Substitutions in a nanobody designed against an archaeal ferrous ion uptake subunit

The target is a subunit of an archaeal ferrous ion uptake system, or possibly one domain of it: MGGAVKTLLEVPEGRTVRVVDVAAGKGAAAMLYELGIRPGARVEVVKSGPGPVIVRVGGAKYSLGRGLAAKVIVEEEQG

The starting nanobody, numbered sequentially along its chain, is: QVQLQESGGGLVMTGGSLRLSCAVSGRTSSVKTVAWFRQAPGKEREFVSGMLLDFGIGYSADSVKDRFTISRDKTKNTVYLQMNSLKPEDTAVYYCAALERDLTYLPTRVSDFDYWGQGTQVTVSS

Predicted starting complex, target first:
Amino acid sequence: MGGAVKTLLEVPEGRTVRVVDVAAGKGAAAMLYELGIRPGARVEVVKSGPGPVIVRVGGAKYSLGRGLAAKVIVEEEQG
Amino acid sequence: QVQLQESGGGLVMTGGSLRLSCAVSGRTSSVKTVAWFRQAPGKEREFVSGMLLDFGIGYSADSVKDRFTISRDKTKNTVYLQMNSLKPEDTAVYYCAALERDLTYLPTRVSDFDYWGQGTQVTVSS
Repeated sequence: MGGAVKTLLEVPEGRTVRVVDVAAGKGAAAMLYELGIRPGARVEVVKSGPGPVIVRVGGAKYSLGRGLAAKVIVEEEQG
Repeated sequence: QVQLQESGGGLVMTGGSLRLSCAVSGRTSSVKTVAWFRQAPGKEREFVSGMLLDFGIGYSADSVKDRFTISRDKTKNTVYLQMNSLKPEDTAVYYCAALERDLTYLPTRVSDFDYWGQGTQVTVSS
């Protein structure tokens, strides 16, 4: 079901999602916005497992701790 | 002060993997960023990967972003650099560096960092 809201932590690796909201504290949210992780942005989940979530945004790859990834609210895009 | 100790370097074949460790000691609670730099013979020290410790965000230079991943173990005050798919071009002395200040940008320059380790040699042979 497209448009279902979930956290970045719940996205299987290999998927691209769209950021709906960043529900982190102001400092963390500001940093994520600087990296291009903000509402409307497309984020590819490159790796997801028991460790950090690795994402690709605008050609750059970032490693996000699971606690922070859990605060990035996303929806899966319709193919 | 802040002290940094690198380990995990060595000789590996092309296509192999290594994991470097940077143990941080001393005034560890004041450290905001830890990064890896490398210096190949005859070249300047260049940025490899960094981690914003307060946010748990890792970032890497474009040349290695598909092969190297930075991570940390909070309980051990240790930052790791996982290096996969190694190439001869990755041969260098790898240095850990630390910064005690928050910046408004991702620190990637040698001049951004206050403390340095002694380095660990990585040699990738064909």

Every structure and binding outcome described here is computed, not measured.

The first variant, p.Phe55Gly, removes a ring in the binder's CDR2 loop that rests against the target's helical residues Gly27, Ala28 and Met31. The substitution appears strongly detrimental to predicted binding. No reliable pose emerges, suggesting that the starting design depends on this nonpolar contact. The starting design is retained.

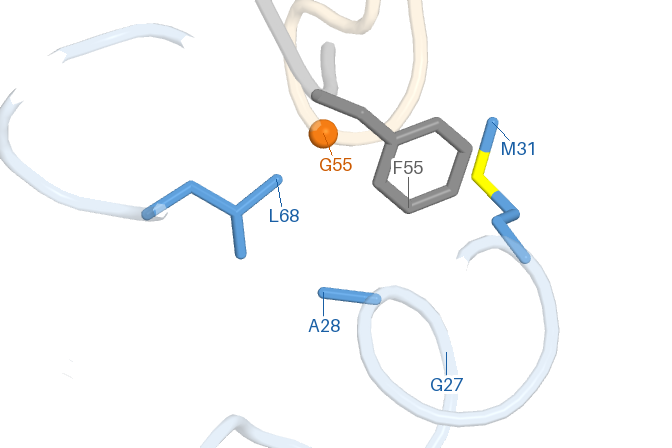
Close-up of p.Phe55Gly by target Gly27, Ala28, Met31 and Leu68, with the old side chain gray, the new one orange and the target's residues blue. The close-ups each come from a single predicted structure, whose polar contacts are dashed; only those that persist from model to model count as bonds in the text.

Also in CDR2, p.Leu52Arg replaces a leucine lying against target Met31. It is predicted to make the nanobody bind better, and this becomes the best design so far. The arginine only grazes Met31, but binder Leu106 in CDR3 now reaches that methionine, which may contribute to the gain.

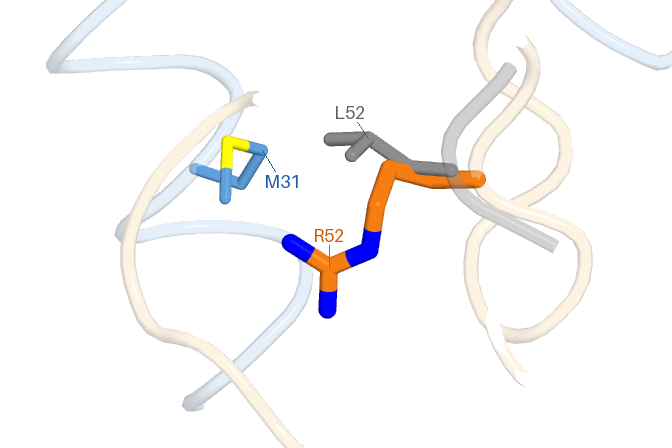
Close-up of p.Leu52Arg with target Met31.

Binder Gly56 shares a backbone hydrogen bond with target Gly65, and p.Gly56Glu gives it an acidic side chain. The substitution enhances predicted affinity and is carried forward. The bond survives, and binder Arg52 settles against Met31. Glutamate may steady the loop or complement nearby target Arg66, although no salt bridge is seen.

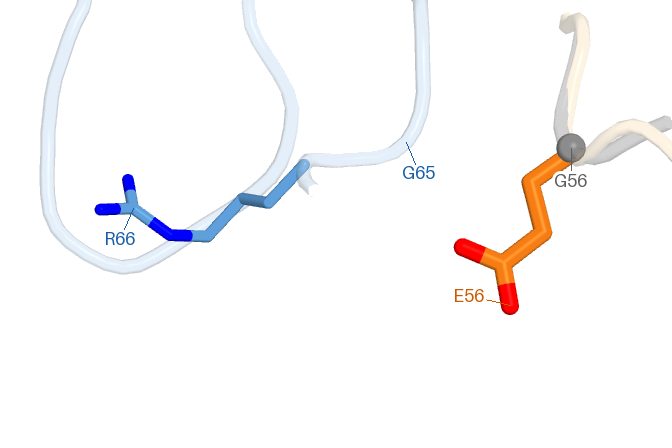
Close-up of p.Gly56Glu with target Gly65 and Arg66.

The next variant combines p.Phe55Gly with p.Tyr105Arg and p.Ser111Arg in CDR3. Phe55 covers target Gly27, Ala28 and Met31, Tyr105 brushes Met31, and Ser111 has no lasting contact. When all three substitutions enter the best design so far, predicted binding improves, and all are kept. Gly55 forms a backbone hydrogen bond with target Gly65, and Arg52 donates one to the Gly27 backbone. Arg105 only brushes Met31, and Arg111 has no steady partner. Binder Ile57 loses target Leu35, and framework Lys65 loses its bond to target Gly59. Removing the ring may pay off now that Arg52 can use the space, but this variant alone cannot assign credit.

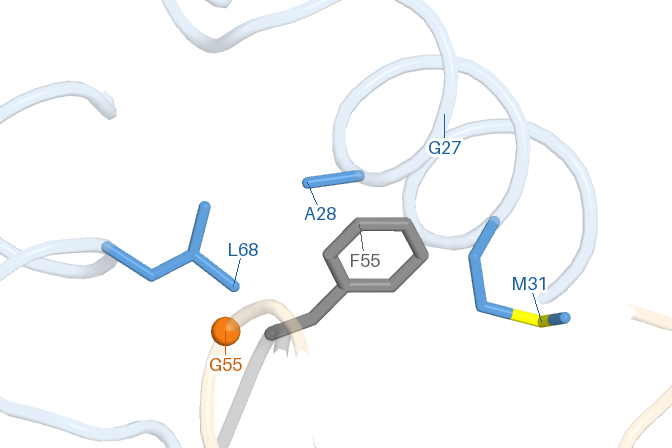
Close-up of p.Phe55Gly with target Gly27, Ala28, Met31 and Leu68.

Binder Arg105, in light contact with target Met31, is changed by p.Arg105Gly. The computed result is a large loss relative to the best design so far, and arginine stays. The variant cannot be placed with confidence. So faint a contact does not explain this, though glycine may leave CDR3 too flexible.

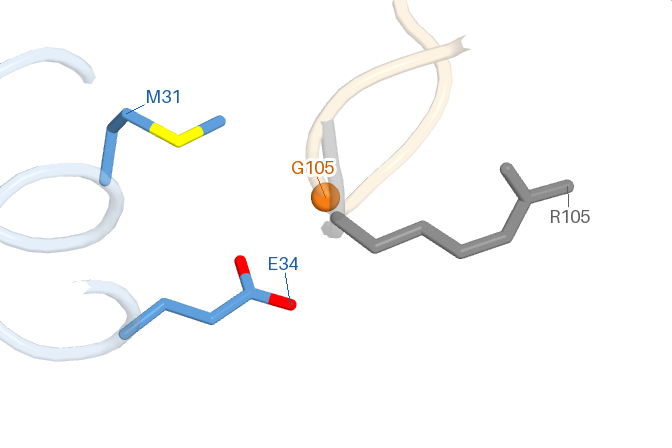
Close-up of p.Arg105Gly with target Met31 and Glu34.

The reversal p.Gly55Phe alters the binder glycine now bonded to target Gly65. It appears highly detrimental to modelled binding and is dropped. The ring returns to Gly27, Ala28 and Met31, and the earlier contacts of Ile57 and Lys65 return too, but Arg52 loses both Gly27 and Met31. Glycine at 55 therefore matters in this background, probably because ring and arginine compete for one patch.

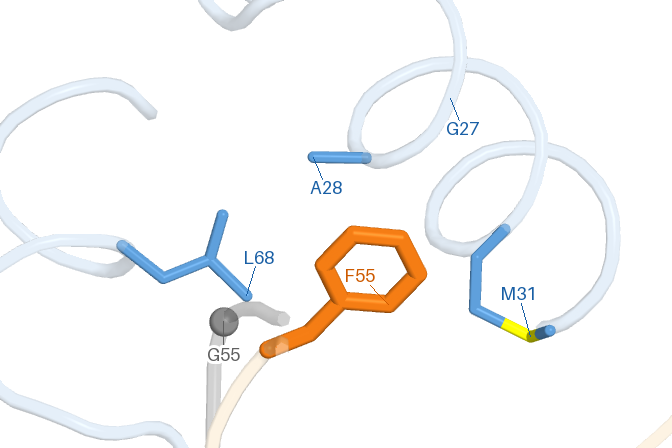
Close-up of p.Gly55Phe with target Gly27, Ala28, Met31 and Leu68.

Another variant joins p.Thr33Val in CDR1 with p.Arg52Pro and p.Asp54Ser in CDR2. Thr33 has no steady target contact, Arg52 engages Gly27 and Met31, and Asp54 skims Gly27 and Ala28. Together the substitutions are predicted to make the nanobody bind far worse, and none is kept. No dependable pose is found. Proline cannot supply arginine's hydrogen bond and may distort the loop, but the three effects are inseparable here.

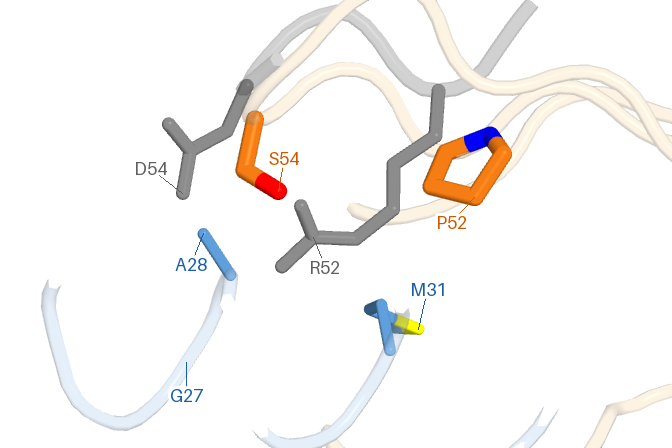
Close-up of p.Arg52Pro and p.Asp54Ser with target Gly27, Ala28 and Met31.

At the end of CDR2, p.Tyr59Met replaces a ring that leans on Tyr62 in a target strand. The substitution sharply reduces predicted affinity, so tyrosine remains. Methionine still meets Tyr62, while binder Arg52 gains packing against Gly27 and Ile57 against Leu32. These contacts do not explain the loss, but a flexible chain may fit Tyr62 less well than a flat ring.

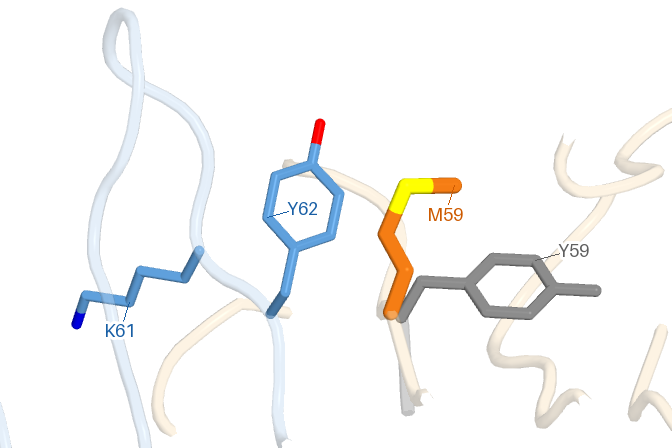
Close-up of p.Tyr59Met with target Lys61 and Tyr62.

Binder Gly58 pairs its backbone with that of target Ser63 on the same strand. When p.Gly58Pro is introduced into the best design so far, predicted binding is greatly weakened, and the variant is set aside. Its pose is uncertain. Proline lacks an amide hydrogen and restricts the backbone, either of which could spoil the pairing.

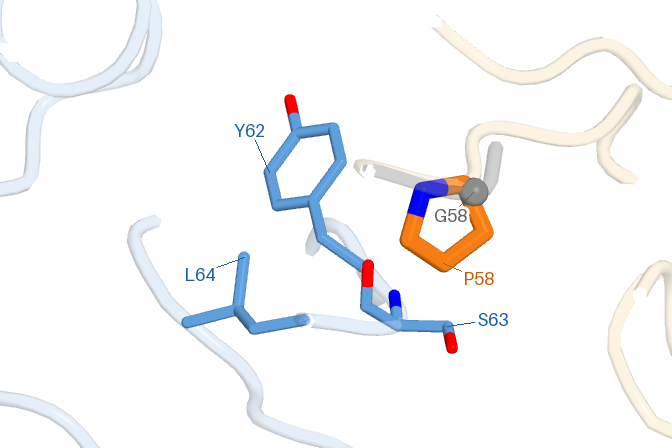
Close-up of p.Gly58Pro, overlaid on the earlier design's pose, with target Tyr62, Ser63 and Leu64.

Combining p.Arg52Leu, p.Gly55Phe and p.Glu56Gly restores the original CDR2. The outgoing Arg52 touches target Gly27 and Met31, while Gly55 and Glu56 both bond to Gly65. The computed result falls far below the best design so far, which stands. Leu52 meets Met31, Phe55 covers its old patch, and Gly56 keeps the Gly65 bond. Ile57 regains Leu35 and Lys65 regains Gly59, but Ile57 loses Met31, and Leu106 loses Met31 and Tyr62. The two introduced CDR3 arginines apparently cannot sustain the gain alone.

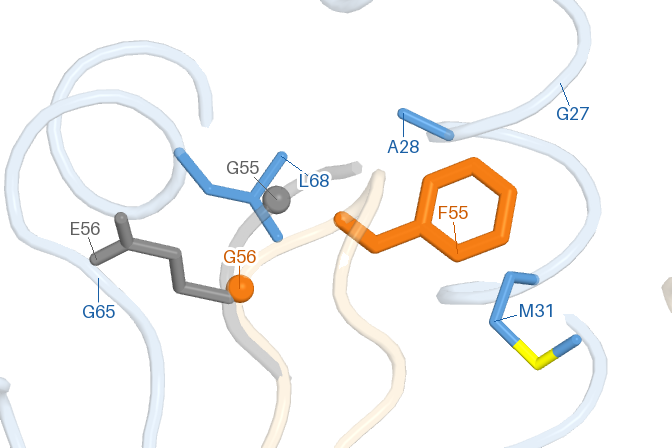
Close-up of p.Gly55Phe and p.Glu56Gly with target Gly27, Ala28, Met31, Gly65 and Leu68.

The substitutions p.Gly55Arg, p.Thr104Arg and p.Leu106Arg come together. Gly55 bonds to target Gly65, Thr104 in CDR3 grazes Met31 and Glu34, and Leu106 nestles among Met31, Leu35 and Tyr62. The set appears severely detrimental to predicted binding and is discarded. The complex has no trustworthy arrangement. Charge in leucine's nonpolar niche and bulk at 55 are both plausible causes, though neither is isolated.

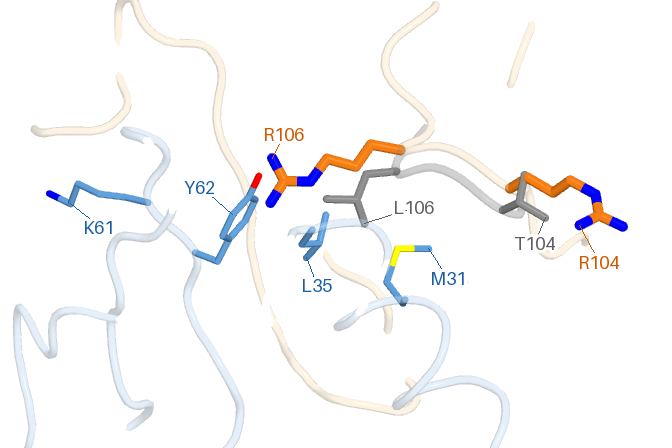
Close-up of p.Leu106Arg and p.Thr104Arg, overlaid on the earlier design's pose, with target Met31, Leu35, Lys61 and Tyr62.

Binder Ile57 sits among target Met31, Leu64 and Leu68, and p.Ile57Trp enlarges it. This is expected to make the nanobody bind much worse, so isoleucine stays. No convincing pose results, probably because the rigid double ring is too big for the hydrophobic hollow.

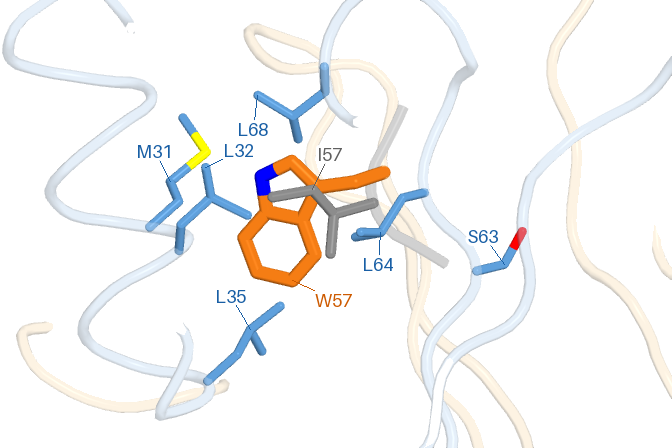
Close-up of p.Ile57Trp with target Met31, Leu32, Leu35, Ser63, Leu64 and Leu68.

In a variant carrying p.Arg52Ile, p.Asp54Ser and p.Ile57Val, the outgoing residues are the arginine on target Gly27 and Met31, the aspartate skimming Gly27 and Ala28, and the isoleucine in that hollow. The substitutions greatly reduce predicted affinity and are not adopted. Ile52 touches Met31 without bonding to Gly27, Ser54 has no steady contact, and Val57 reaches only Leu64. Binder Leu106 also loses Met31. Valine may underfill the hollow, but any of the three could contribute.

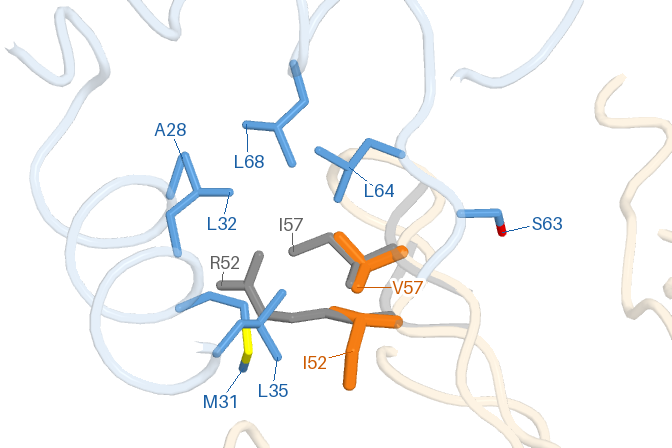
Close-up of p.Ile57Val and p.Arg52Ile with the target surface around Met31, Leu64 and Leu68.

Next, p.Asp54Ser is made alone, at the binder's light contact with target Gly27 and Ala28. Introduced into the best design so far, it weakens modelled binding substantially and is dropped. Serine merely brushes Ala28. The small contact change hardly explains the loss, but this substitution could account for much of the decline in both combinations that contained it.

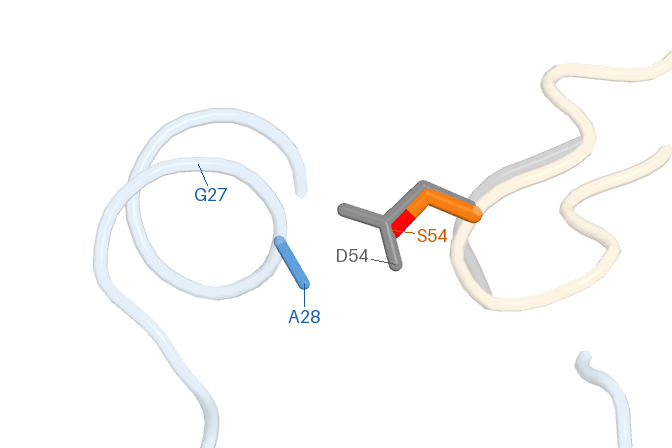
Close-up of p.Asp54Ser with target Gly27 and Ala28.

With p.Asp54Gly, the side chain beside target Gly27 and Ala28 is removed entirely. The predicted result is a large loss relative to the best design so far, so aspartate is retained. Glycine makes no lasting contact. Perhaps the carboxylate helps shape CDR2 or position Arg52.

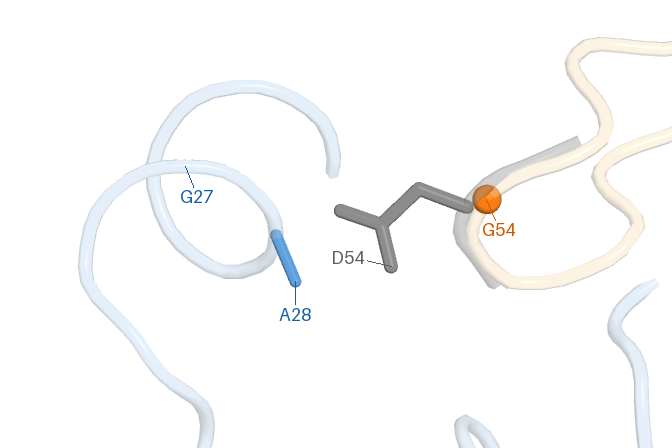
Close-up of p.Asp54Gly with target Gly27 and Ala28.

The substitution p.Asp54Tyr instead puts a large ring where aspartate skims target Gly27 and Ala28. It appears very detrimental to predicted binding and is not kept. Tyrosine lies against Ala28 and Met31, but binder Arg52 loses its Gly27 bond and Leu106 loses Met31. With small and large replacements both costly, a specific role for aspartate seems likely.

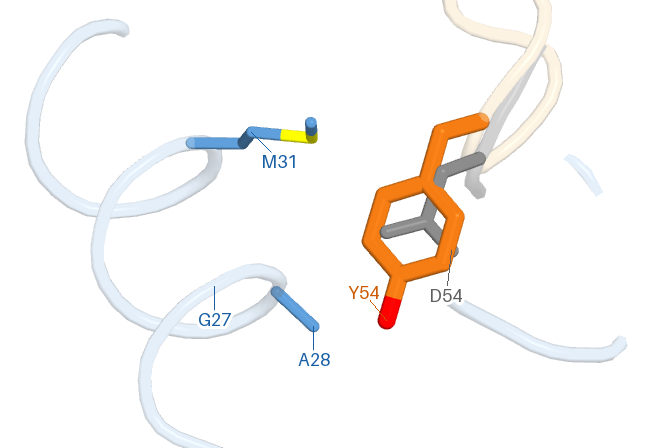
Close-up of p.Asp54Tyr with target Gly27, Ala28 and Met31.

Returning to the binder glycine paired with target Ser63, p.Gly58Glu adds a charged side chain. It is predicted to make the nanobody bind far worse, and glycine stays. The pose is unresolved. Unlike proline, glutamate keeps its amide hydrogen, so the position may need glycine's small size or backbone freedom.

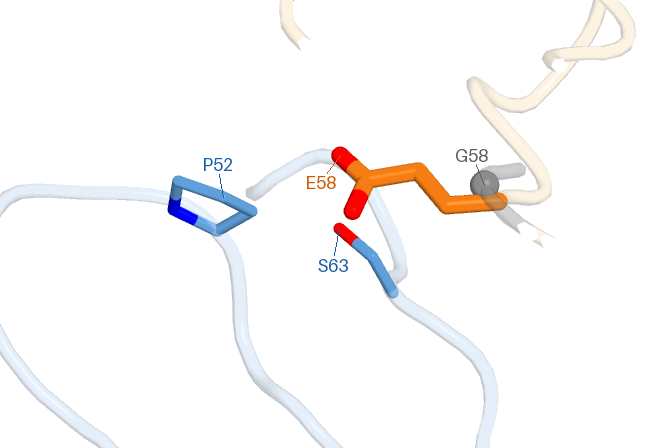
Close-up of p.Gly58Glu, overlaid on the earlier design's pose, with target Pro52 and Ser63.

At binder Gly55, bonded to target Gly65, p.Gly55Trp introduces the largest side chain. The substitution markedly reduces computed affinity and is discarded. Like phenylalanine, tryptophan covers Gly27, Ala28 and Met31 while Arg52 loses both its contacts, supporting the idea that a ring here displaces the arginine.

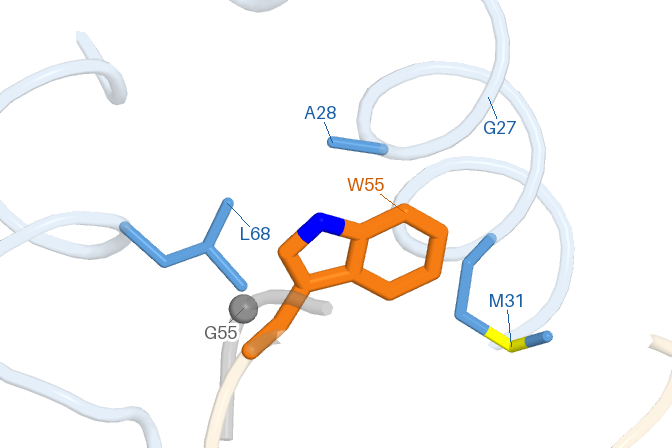
Close-up of p.Gly55Trp with target Gly27, Ala28, Met31 and Leu68.

Binder Tyr59, resting on target Tyr62, gives way to a branched side chain in p.Tyr59Leu. When this enters the best design so far, predicted binding is much weakened, and tyrosine is retained. Leucine still touches Tyr62, as methionine did, so the contacts leave the loss unexplained. Hydrophobicity alone seems insufficient.

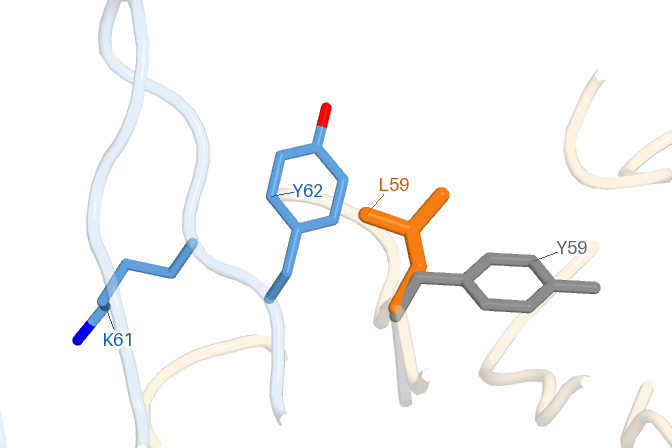
Close-up of p.Tyr59Leu with target Lys61 and Tyr62.

The best design overall is the fourth variant, carrying p.Leu52Arg, p.Phe55Gly, p.Gly56Glu, p.Tyr105Arg and p.Ser111Arg. It has a confidently modelled interface and is predicted to bind far better than the starting design.

Its sequence is: QVQLQESGGGLVMTGGSLRLSCAVSGRTSSVKTVAWFRQAPGKEREFVSGMRLDGEIGYSADSVKDRFTISRDKTKNTVYLQMNSLKPEDTAVYYCAALERDLTRLPTRVRDFDYWGQGTQVTVSS

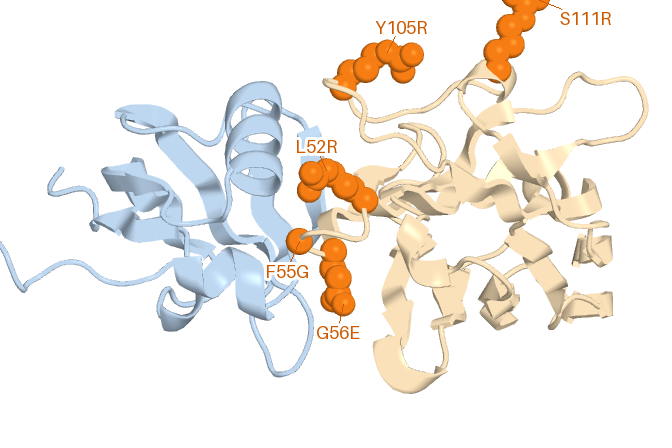
The whole final complex, with the target pale blue, the binder pale orange and side chains that differ from the start as orange spheres.

For this target, the predictions favor a CDR2 that bonds backbone to backbone, with Gly55 and Glu56 meeting target Gly65 and Gly58 meeting target Ser63. Beside these, they favor nonpolar side chains of suitable size: binder Ile57 among target Met31, Leu64 and Leu68, and Tyr59 against target Tyr62. Binder Leu106 covers target Met31, Leu35 and Tyr62, and framework Asp66 forms a salt bridge with target Lys61, though neither is tested alone.

At the target's helix, the predictions favor binder Arg52 reaching Gly27 and Met31, with glycine at 55 apparently leaving it room. Binder Asp54 and Arg105 are worth keeping despite their faint contacts, while the contribution of Arg111 is unknown. They disfavor a ring at 55 in this final arrangement, replacing Asp54 or Gly58, tryptophan at 57, aliphatic replacements at 59 and glycine at 105. The preference at 55 depends on the surrounding residues, since the same glycine is predicted to be very costly in the starting design.